# Designing a minibinder against a DUF2508 family protein

The binder covers a helical surface on a DUF2508 family protein from Lacticaseibacillus saniviri. A strip of methionine, isoleucine and phenylalanine side chains runs along this surface, bordered by polar and charged residues. The binder, a 91-residue miniprotein, meets it mainly with its second and third helices.

Target sequence: MFGRTKHQLKTQADQQLLEDIEEARLQIRLKRDLMTQMTDTDEQLKMSLLIQQGIFNFLYHQARVRQVSPKQVAAITAQRMNRDY

Starting binder: ASVEELKERLRRLIREFAEVVEELIEATEEEEDDDEGDEQYSEFKEVASALMAILEKAPSAEALAEAKKQLQKLISILADFIAEQKEERED

Predicted structure:
């Protein structure tokens, strides 16, 4: 008998989705922080920020559509923001 | 590669992104349309337009290369999702 079930595979896929969401959110924060340190508007960061926001928005909406736990998404985001501040 | 070459390659990639967004709409445009899904597709179209506008402002070669890499990642994410949707439609 295999040690994996359909629930384990779905849980792993949900965890990967949540991790990808957090990575995109961190990239957005990093790019916004860099923009606040610059005196000029930097088109380099604007393009990258727009793309990362698109990635985040898509993955977040997929978490909602696929009924991934909204509490897990909110909890992960809140914990990271408390630590990063 | 020159800045003009990088701009042209990125311009093509932005057009490819817009086409992938249209495929995404078709792949998810079932009876179960929700408002957040429609707003997301509108946001992607705005991203494509904004990227085209910024592209014409002569970004550096580094900016063009970085944007290309990240846009390729976004396209890959959408393409994988579209492929999954088509497999689920297979009876």
């Amino acid at each position: 008998m295999f040690g994996r079930t359909k629930h384990q595979l779905k849980t792993q896929a949900d965890q990967q989705l949540l991790e990808d969401i957090e990575e995109a959110r961190l990239q957005i924060r990093l790019k916004r922080d860099l923009m606040t340190q610059m005196t000029d508007t930097d088109e380099q960061l604007k393009m990258s920020l727009l793309i990362q926001q698109g990635i985040f928005n898509f993955l977040y909406h997929q978490a909602r559509v696929r009924q991934v736990s909204p509490k897990q998404v909110a909890a992960i985001t809140a914990q990271r923001m408390n630590r990063d501040y | 590669a020159s800045v003009e070459e990088l701009k042209e390659r990125l311009r093509r990639l932005i057009r490819e992104f817009a086409e992938v967004v249209e495929e995404l709409i078709e792949a998810t445009e079932e009876e179960e349309d929700d408002d957040e899904g429609d707003e997301q597709y509108s946001e992607f179209k705005e991203v494509a337009s904004a990227l085209m506008a910024i592209l014409e402002k002569a970004p550096s070669a580094e900016a063009l290369a970085e944007a290309k890499k990240q846009l390729q990642k976004l396209i890959s994410i959408l393409a994988d999702f579209i492929a999954e949707q088509k497999e689920e439609r297979e009876d």

All structures and outcomes here come from computation, and no affinity has been measured. Each mutant is built on the best design so far, called the template, and compared with it.

## 1. Q70E

Binder Gln70, in helix 3, rests against target Ser48, Ile51 and Gln52. With glutamate here, predicted binding is stronger, and this mutant becomes the template. Glu70 forms a salt bridge with target Lys31 and hydrogen bonds to Ser48 and Gln52, while still touching Ile51. Glutamate probably helps by adding a complementary charge with little change in shape.

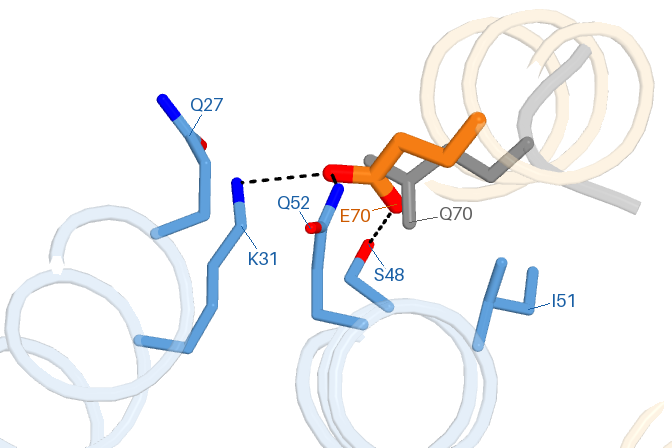
Q70E with target Lys31, Ser48, Ile51 and Gln52; in close-ups the old side chain is gray, the new one orange and target residues blue. Throughout, dashed lines are the polar contacts of just the one model drawn; a bond that most other predictions lack is treated as absent in the text.

## 2. A50L

Binder Ala50, in helix 2, only grazes target Leu50. Predicted binding is unchanged with leucine, so the template stays. The longer side chain does reach the target leucine, but this extra hydrophobic contact apparently adds little.

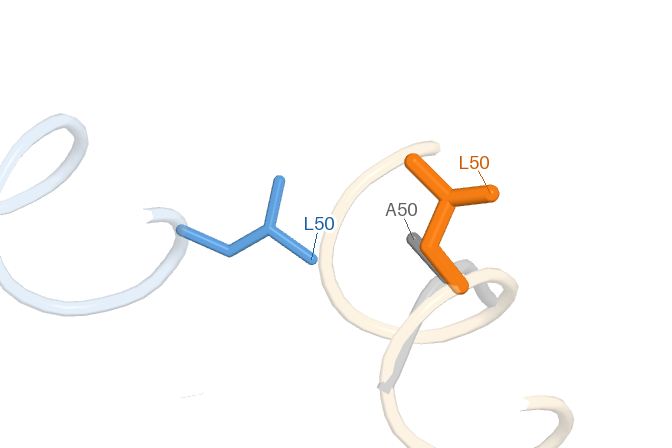
A50L beside target Leu50.

## 3. E36K

Binder Glu36, in helix 2, forms a salt bridge with target Arg64. Reversing its charge is predicted to be tolerated, though without a gain, and glutamate is kept. Lys36 gives up the bridge and lies against target His61. The ion pair may be worth little, as is common where water competes for charges.

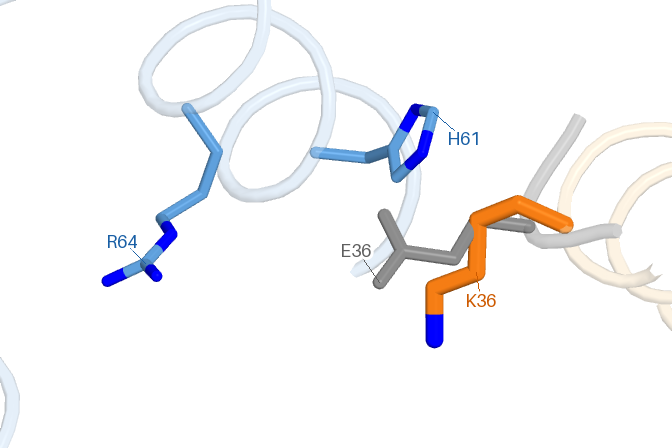
E36K with target His61 and Arg64.

## 4. E36R

Arginine now replaces the same glutamate, the partner of target Arg64. The mutant scores level with the template and is set aside. Arg36 loses the bridge and scarcely reaches target His61, which suggests that neither contact matters much at this position.

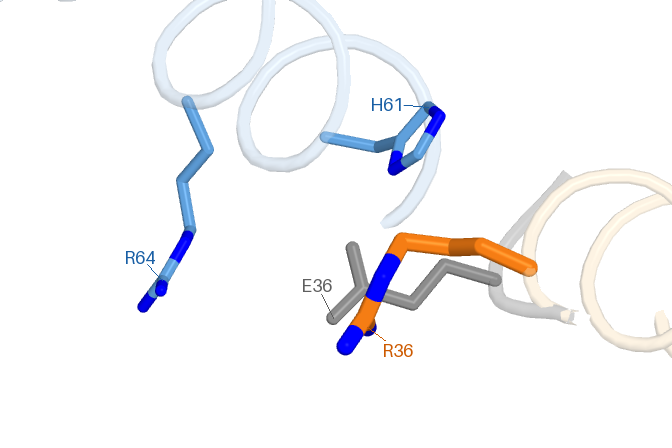
E36R with target His61 and Arg64.

## 5. F44E

Binder Phe44, in helix 2, lies against target Gly54 and Phe58. Predicted binding is far weaker with glutamate, and the mutation is rejected. Glu44 hydrogen-bonds to the backbone of target Phe58, but the binder shifts, and binder Lys57 loses its salt bridge with target Glu43 and approaches the like-charged target Lys46. Glycine leaves room on a helix for a large ring, and a carboxylate is probably a poor substitute on that nonpolar patch.

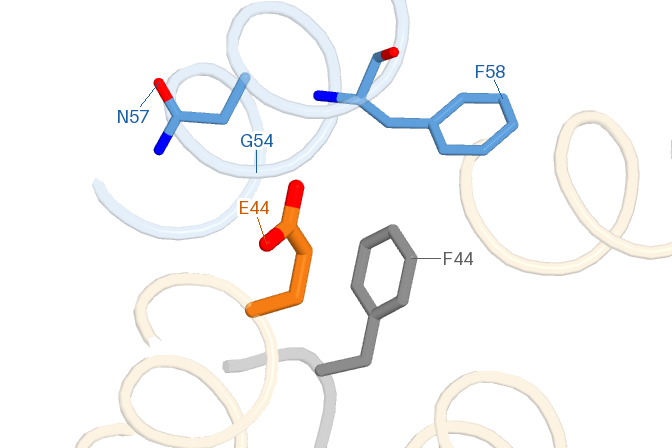
F44E with target Gly54, Asn57 and Phe58.

## 6. L71F

Binder Leu71, in helix 3, makes only slight contact with target Ile51. Phenylalanine is predicted to be severely damaging, so leucine stays. The mutant cannot be placed reliably on the target. The ring may crowd the binder's own helices, though the contacts do not establish a cause.

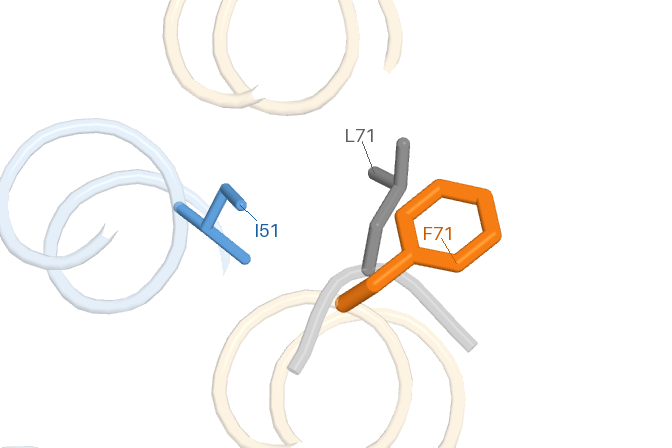
L71F, overlaid on the template's pose, beside target Ile51.

## 7. L51I

Binder Leu51, in helix 2, touches target Met47, Leu50 and Ile51. The isoleucine mutant is predicted to bind more weakly and is dropped. It keeps Met47 and Ile51 but loses target Leu50, while binder Ile54 parts from target Lys46 and binder Pro59 from target Met47. Branching closer to the backbone probably spoils the local fit, even with hydrophobicity preserved.

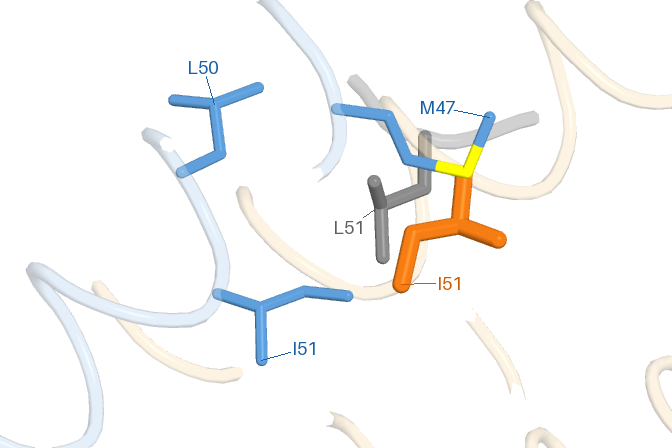
L51I with target Met47, Leu50 and Ile51.

## 8. L78W

Binder Leu78, in helix 3, sits against target Phe58. With tryptophan, the mutant scores far below the template and is discarded. No dependable binding arrangement emerges, perhaps because the indole is too large for the space beside Phe58.

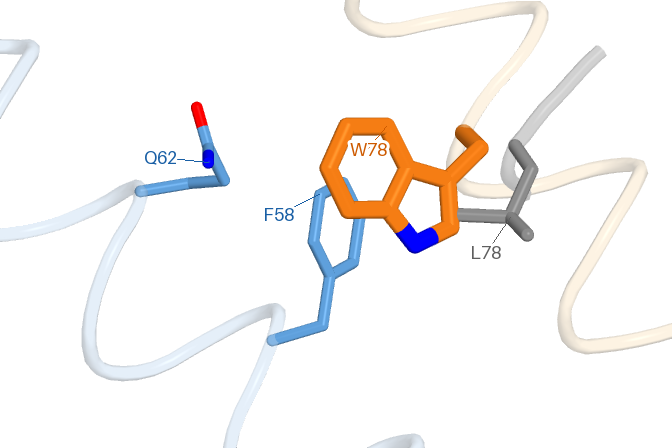
L78W with target Phe58 and Gln62.

## 9. L74Y

Binder Leu74, in helix 3, contacts target Ile51 and Ile55. Tyrosine sharply reduces predicted binding, and leucine is retained. The placement of the binder becomes uncertain. A rigid ring with a polar hydroxyl plausibly fits poorly against the middle of the hydrophobic strip.

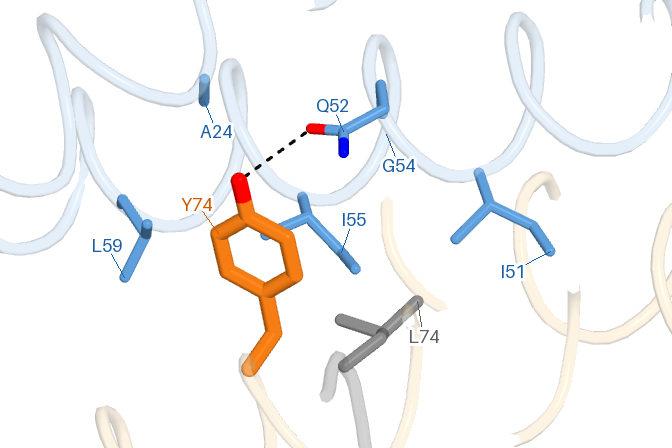
L74Y with target Ile51, Gly54, Ile55 and Leu59.

## 10. E36D

Aspartate shortens binder Glu36, the side chain paired with target Arg64. Predicted binding is about the same, and the template stands. Asp36 keeps the salt bridge, although binder Ser60 loses its hydrogen bond to target Gln44. Together with the lysine and arginine mutants, this suggests a position indifferent to the sign of its charge.

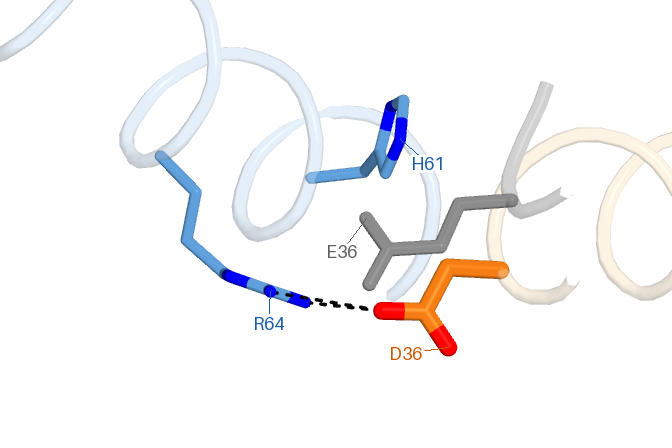
E36D with target His61 and Arg64.

## 11. P59L, S60P, E70D and F81Y

In the binder's loop, Pro59 touches target Met47 and Ser60 hydrogen-bonds to target Gln44. In helix 3, Glu70 pairs with target Lys31, and Phe81 meets target Phe58 and Gln62. The combination is predicted to bind far more weakly, and none of it is kept. The model finds no convincing complex. Moving the proline could reshape the loop, aspartate could fall short of Lys31, or the added hydroxyl could be unwelcome, but these effects cannot be separated.

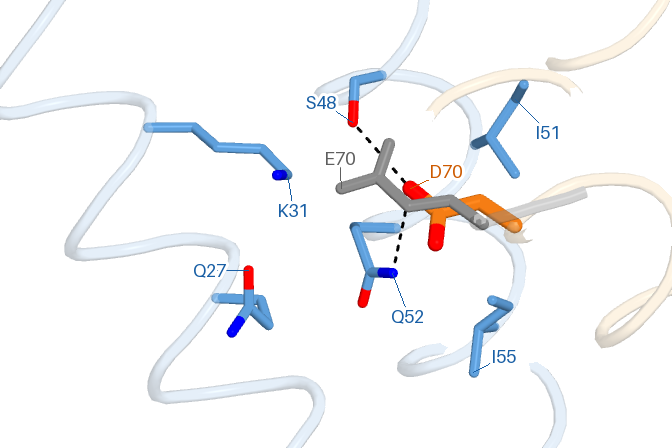
E70D with target Lys31, Ser48, Ile51 and Gln52.

## 12. L64G

Binder Leu64, in helix 3, just brushes target Met47. Predicted binding is greatly reduced with glycine, and the mutant is abandoned. Its position on the target is unresolved. So slight a contact hardly explains this; more likely, glycine destabilizes the helix and removes packing within the binder.

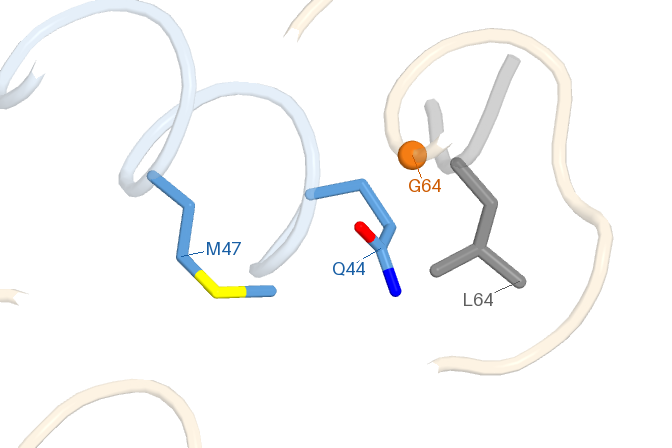
L64G with target Gln44 and Met47.

## 13. Q40L

Binder Gln40, in helix 2, lies against target Phe58 and His61. Leucine is predicted to be advantageous, and the mutant is the new template. Leu40 keeps those neighbors and also packs against target Asn57. Elsewhere, binder Asp34 gains a hydrogen bond to His61 and binder Tyr41 reaches Phe58, while binder Ile77 leaves target Leu59. A nonpolar side chain probably covers the target's rings better than an amide does.

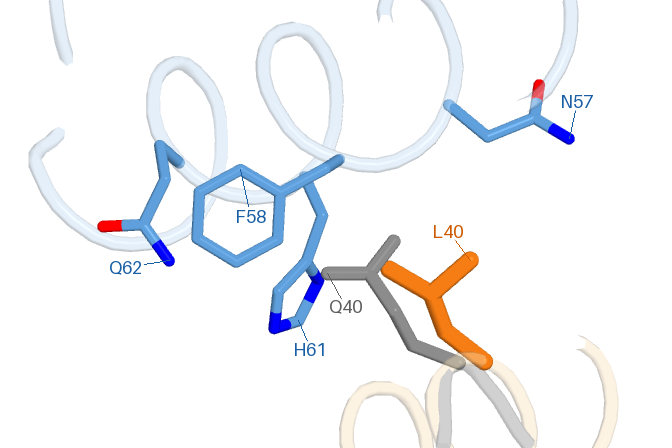
Q40L with target Asn57, Phe58 and His61.

## 14. V47L

Binder Val47, in helix 2, is barely within reach of target Leu50. Leucine leaves predicted binding essentially unchanged and is not adopted. It makes firmer contact with Leu50, but binder Leu51 loses that same partner, and the new contacts of binder Asp34 and Tyr41 disappear. Binder Glu43 gains a hydrogen bond to target Asn57. The gains and losses may simply cancel.

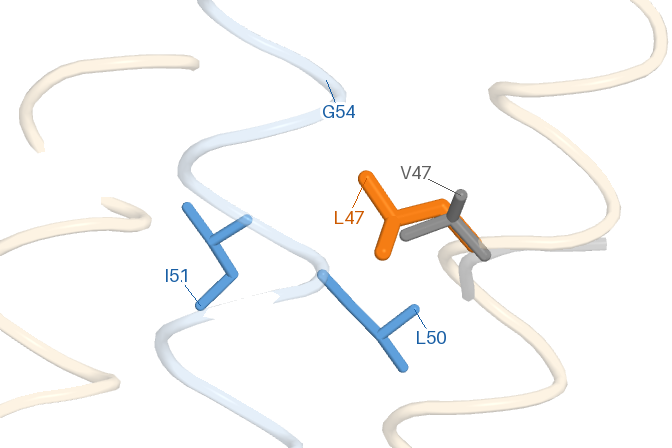
V47L with target Leu50, Ile51 and Gly54.

## 15. Y41K, F44V, V47L and I77V

Binder Tyr41, Phe44 and Ile77 all touch target Phe58. Phe44 also covers target Gly54, Ile77 meets target Ile55, and Val47 skims target Leu50. This mutant scores far below the template, which is retained. No trustworthy pose is obtained. Since V47L alone is tolerated, the likelier cause is the loss of nonpolar bulk around Phe58, though no single mutation can be blamed.

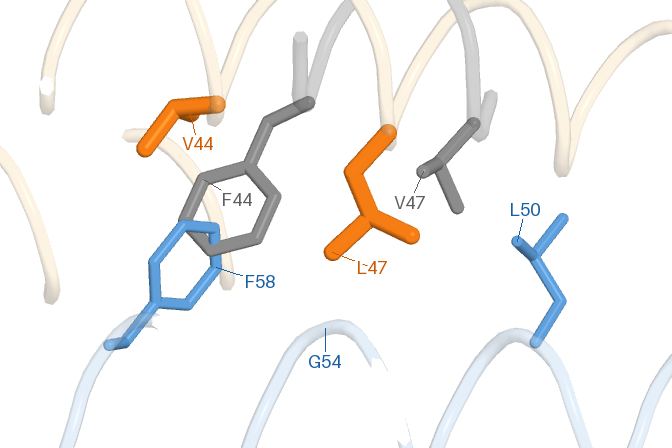
V47L and F44V with target Leu50, Gly54 and Phe58.

## 16. L24M, D34P, I54F and L78I

Binder Leu24, in helix 1, grazes target Phe58, which binder Leu78 contacts more fully. In helix 2, Asp34 hydrogen-bonds to target His61, and Ile54 touches target Lys46 and Met47. Predicted binding is improved, and all four mutations enter the template.

Met24 now rests on Phe58, Ile78 stays against it, and Phe54 lies across target Glu43 and Met47. Pro34 has no lasting target contact, but binder Glu31 takes up a hydrogen bond to His61. Better coverage of both ends of the hydrophobic strip may explain the gain, although the credit belongs to the set as a whole.

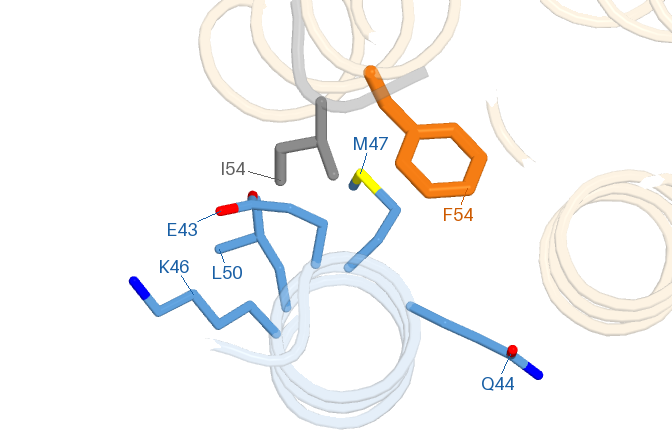
I54F with target Glu43, Lys46 and Met47.

## 17. E31I, E70W, L71V and K73F

Binder Glu31, in a loop, hydrogen-bonds to target His61, and binder Glu70 bonds with target Lys31 and Ser48. Binder Leu71 lightly touches target Ile51, and Lys73 lies along target Ile55. Predicted binding is weaker, so the template holds.

Binder Ile31 rests on His61, and Val71 still only grazes Ile51. Trp70 contacts target Gln52 and Ile55, and Phe73 contacts target Asp20 and Ile55. The salt bridge to Lys31 is gone, as is the one between binder Lys57 and target Glu43. The added hydrophobic contact probably fails to repay the lost polar pairing, but individual effects are unknown.

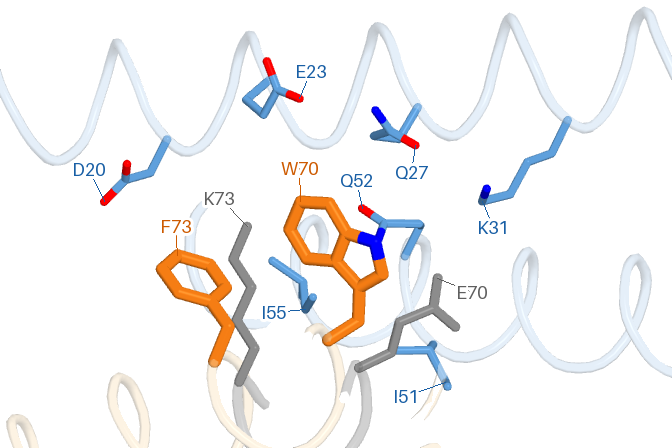
E70W and K73F with target Asp20, Lys31, Gln52 and Ile55.

## What this target wants from a binder

The best design is mutant 16, which carries L24M, D34P, Q40L, I54F, Q70E and L78I. It is predicted to bind much more tightly than the starting binder, with a confidently modelled interface.

Final binder: ASVEELKERLRRLIREFAEVVEEMIEATEEEEDPDEGDELYSEFKEVASALMAFLEKAPSAEALAEAKKELQKLISIIADFIAEQKEERED

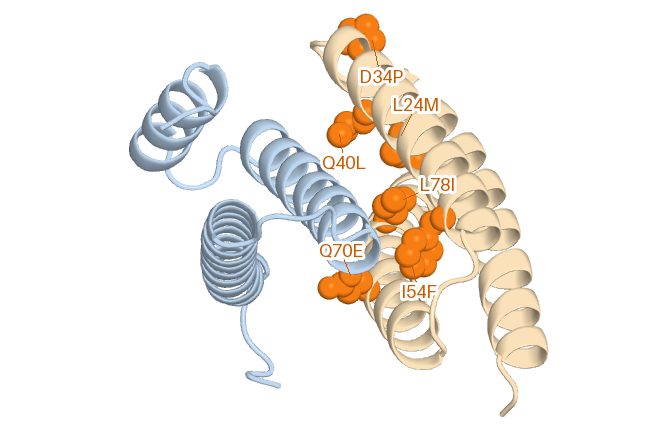
The final complex, with the target pale blue, the binder pale orange and side chains that differ from the start as orange spheres.

The predictions favor close-fitting nonpolar side chains along the target's hydrophobic strip. Target Phe58 is surrounded by binder Met24, Leu40, Phe44, Ile77, Ile78 and Phe81, with single mutations supporting leucine at 40 and phenylalanine at 44. Binder Leu74 covers target Ile51 and Ile55, while binder Leu51 and Phe54 cover target Met47.

Beside the strip, the predictions favor glutamate at binder position 70, facing target Lys31 and Ser48. Position 36 accepts either charge, and enlarging binder residue 47 or 50 to leucine brings no computed gain.

They disfavor a carboxylate at binder position 44, isoleucine at 51, glycine at 64 and the bulky aromatics tried at 71, 74 and 78. Even Leu64 and Leu71, which hardly touch the target, appear worth preserving, probably because they support the helices that do.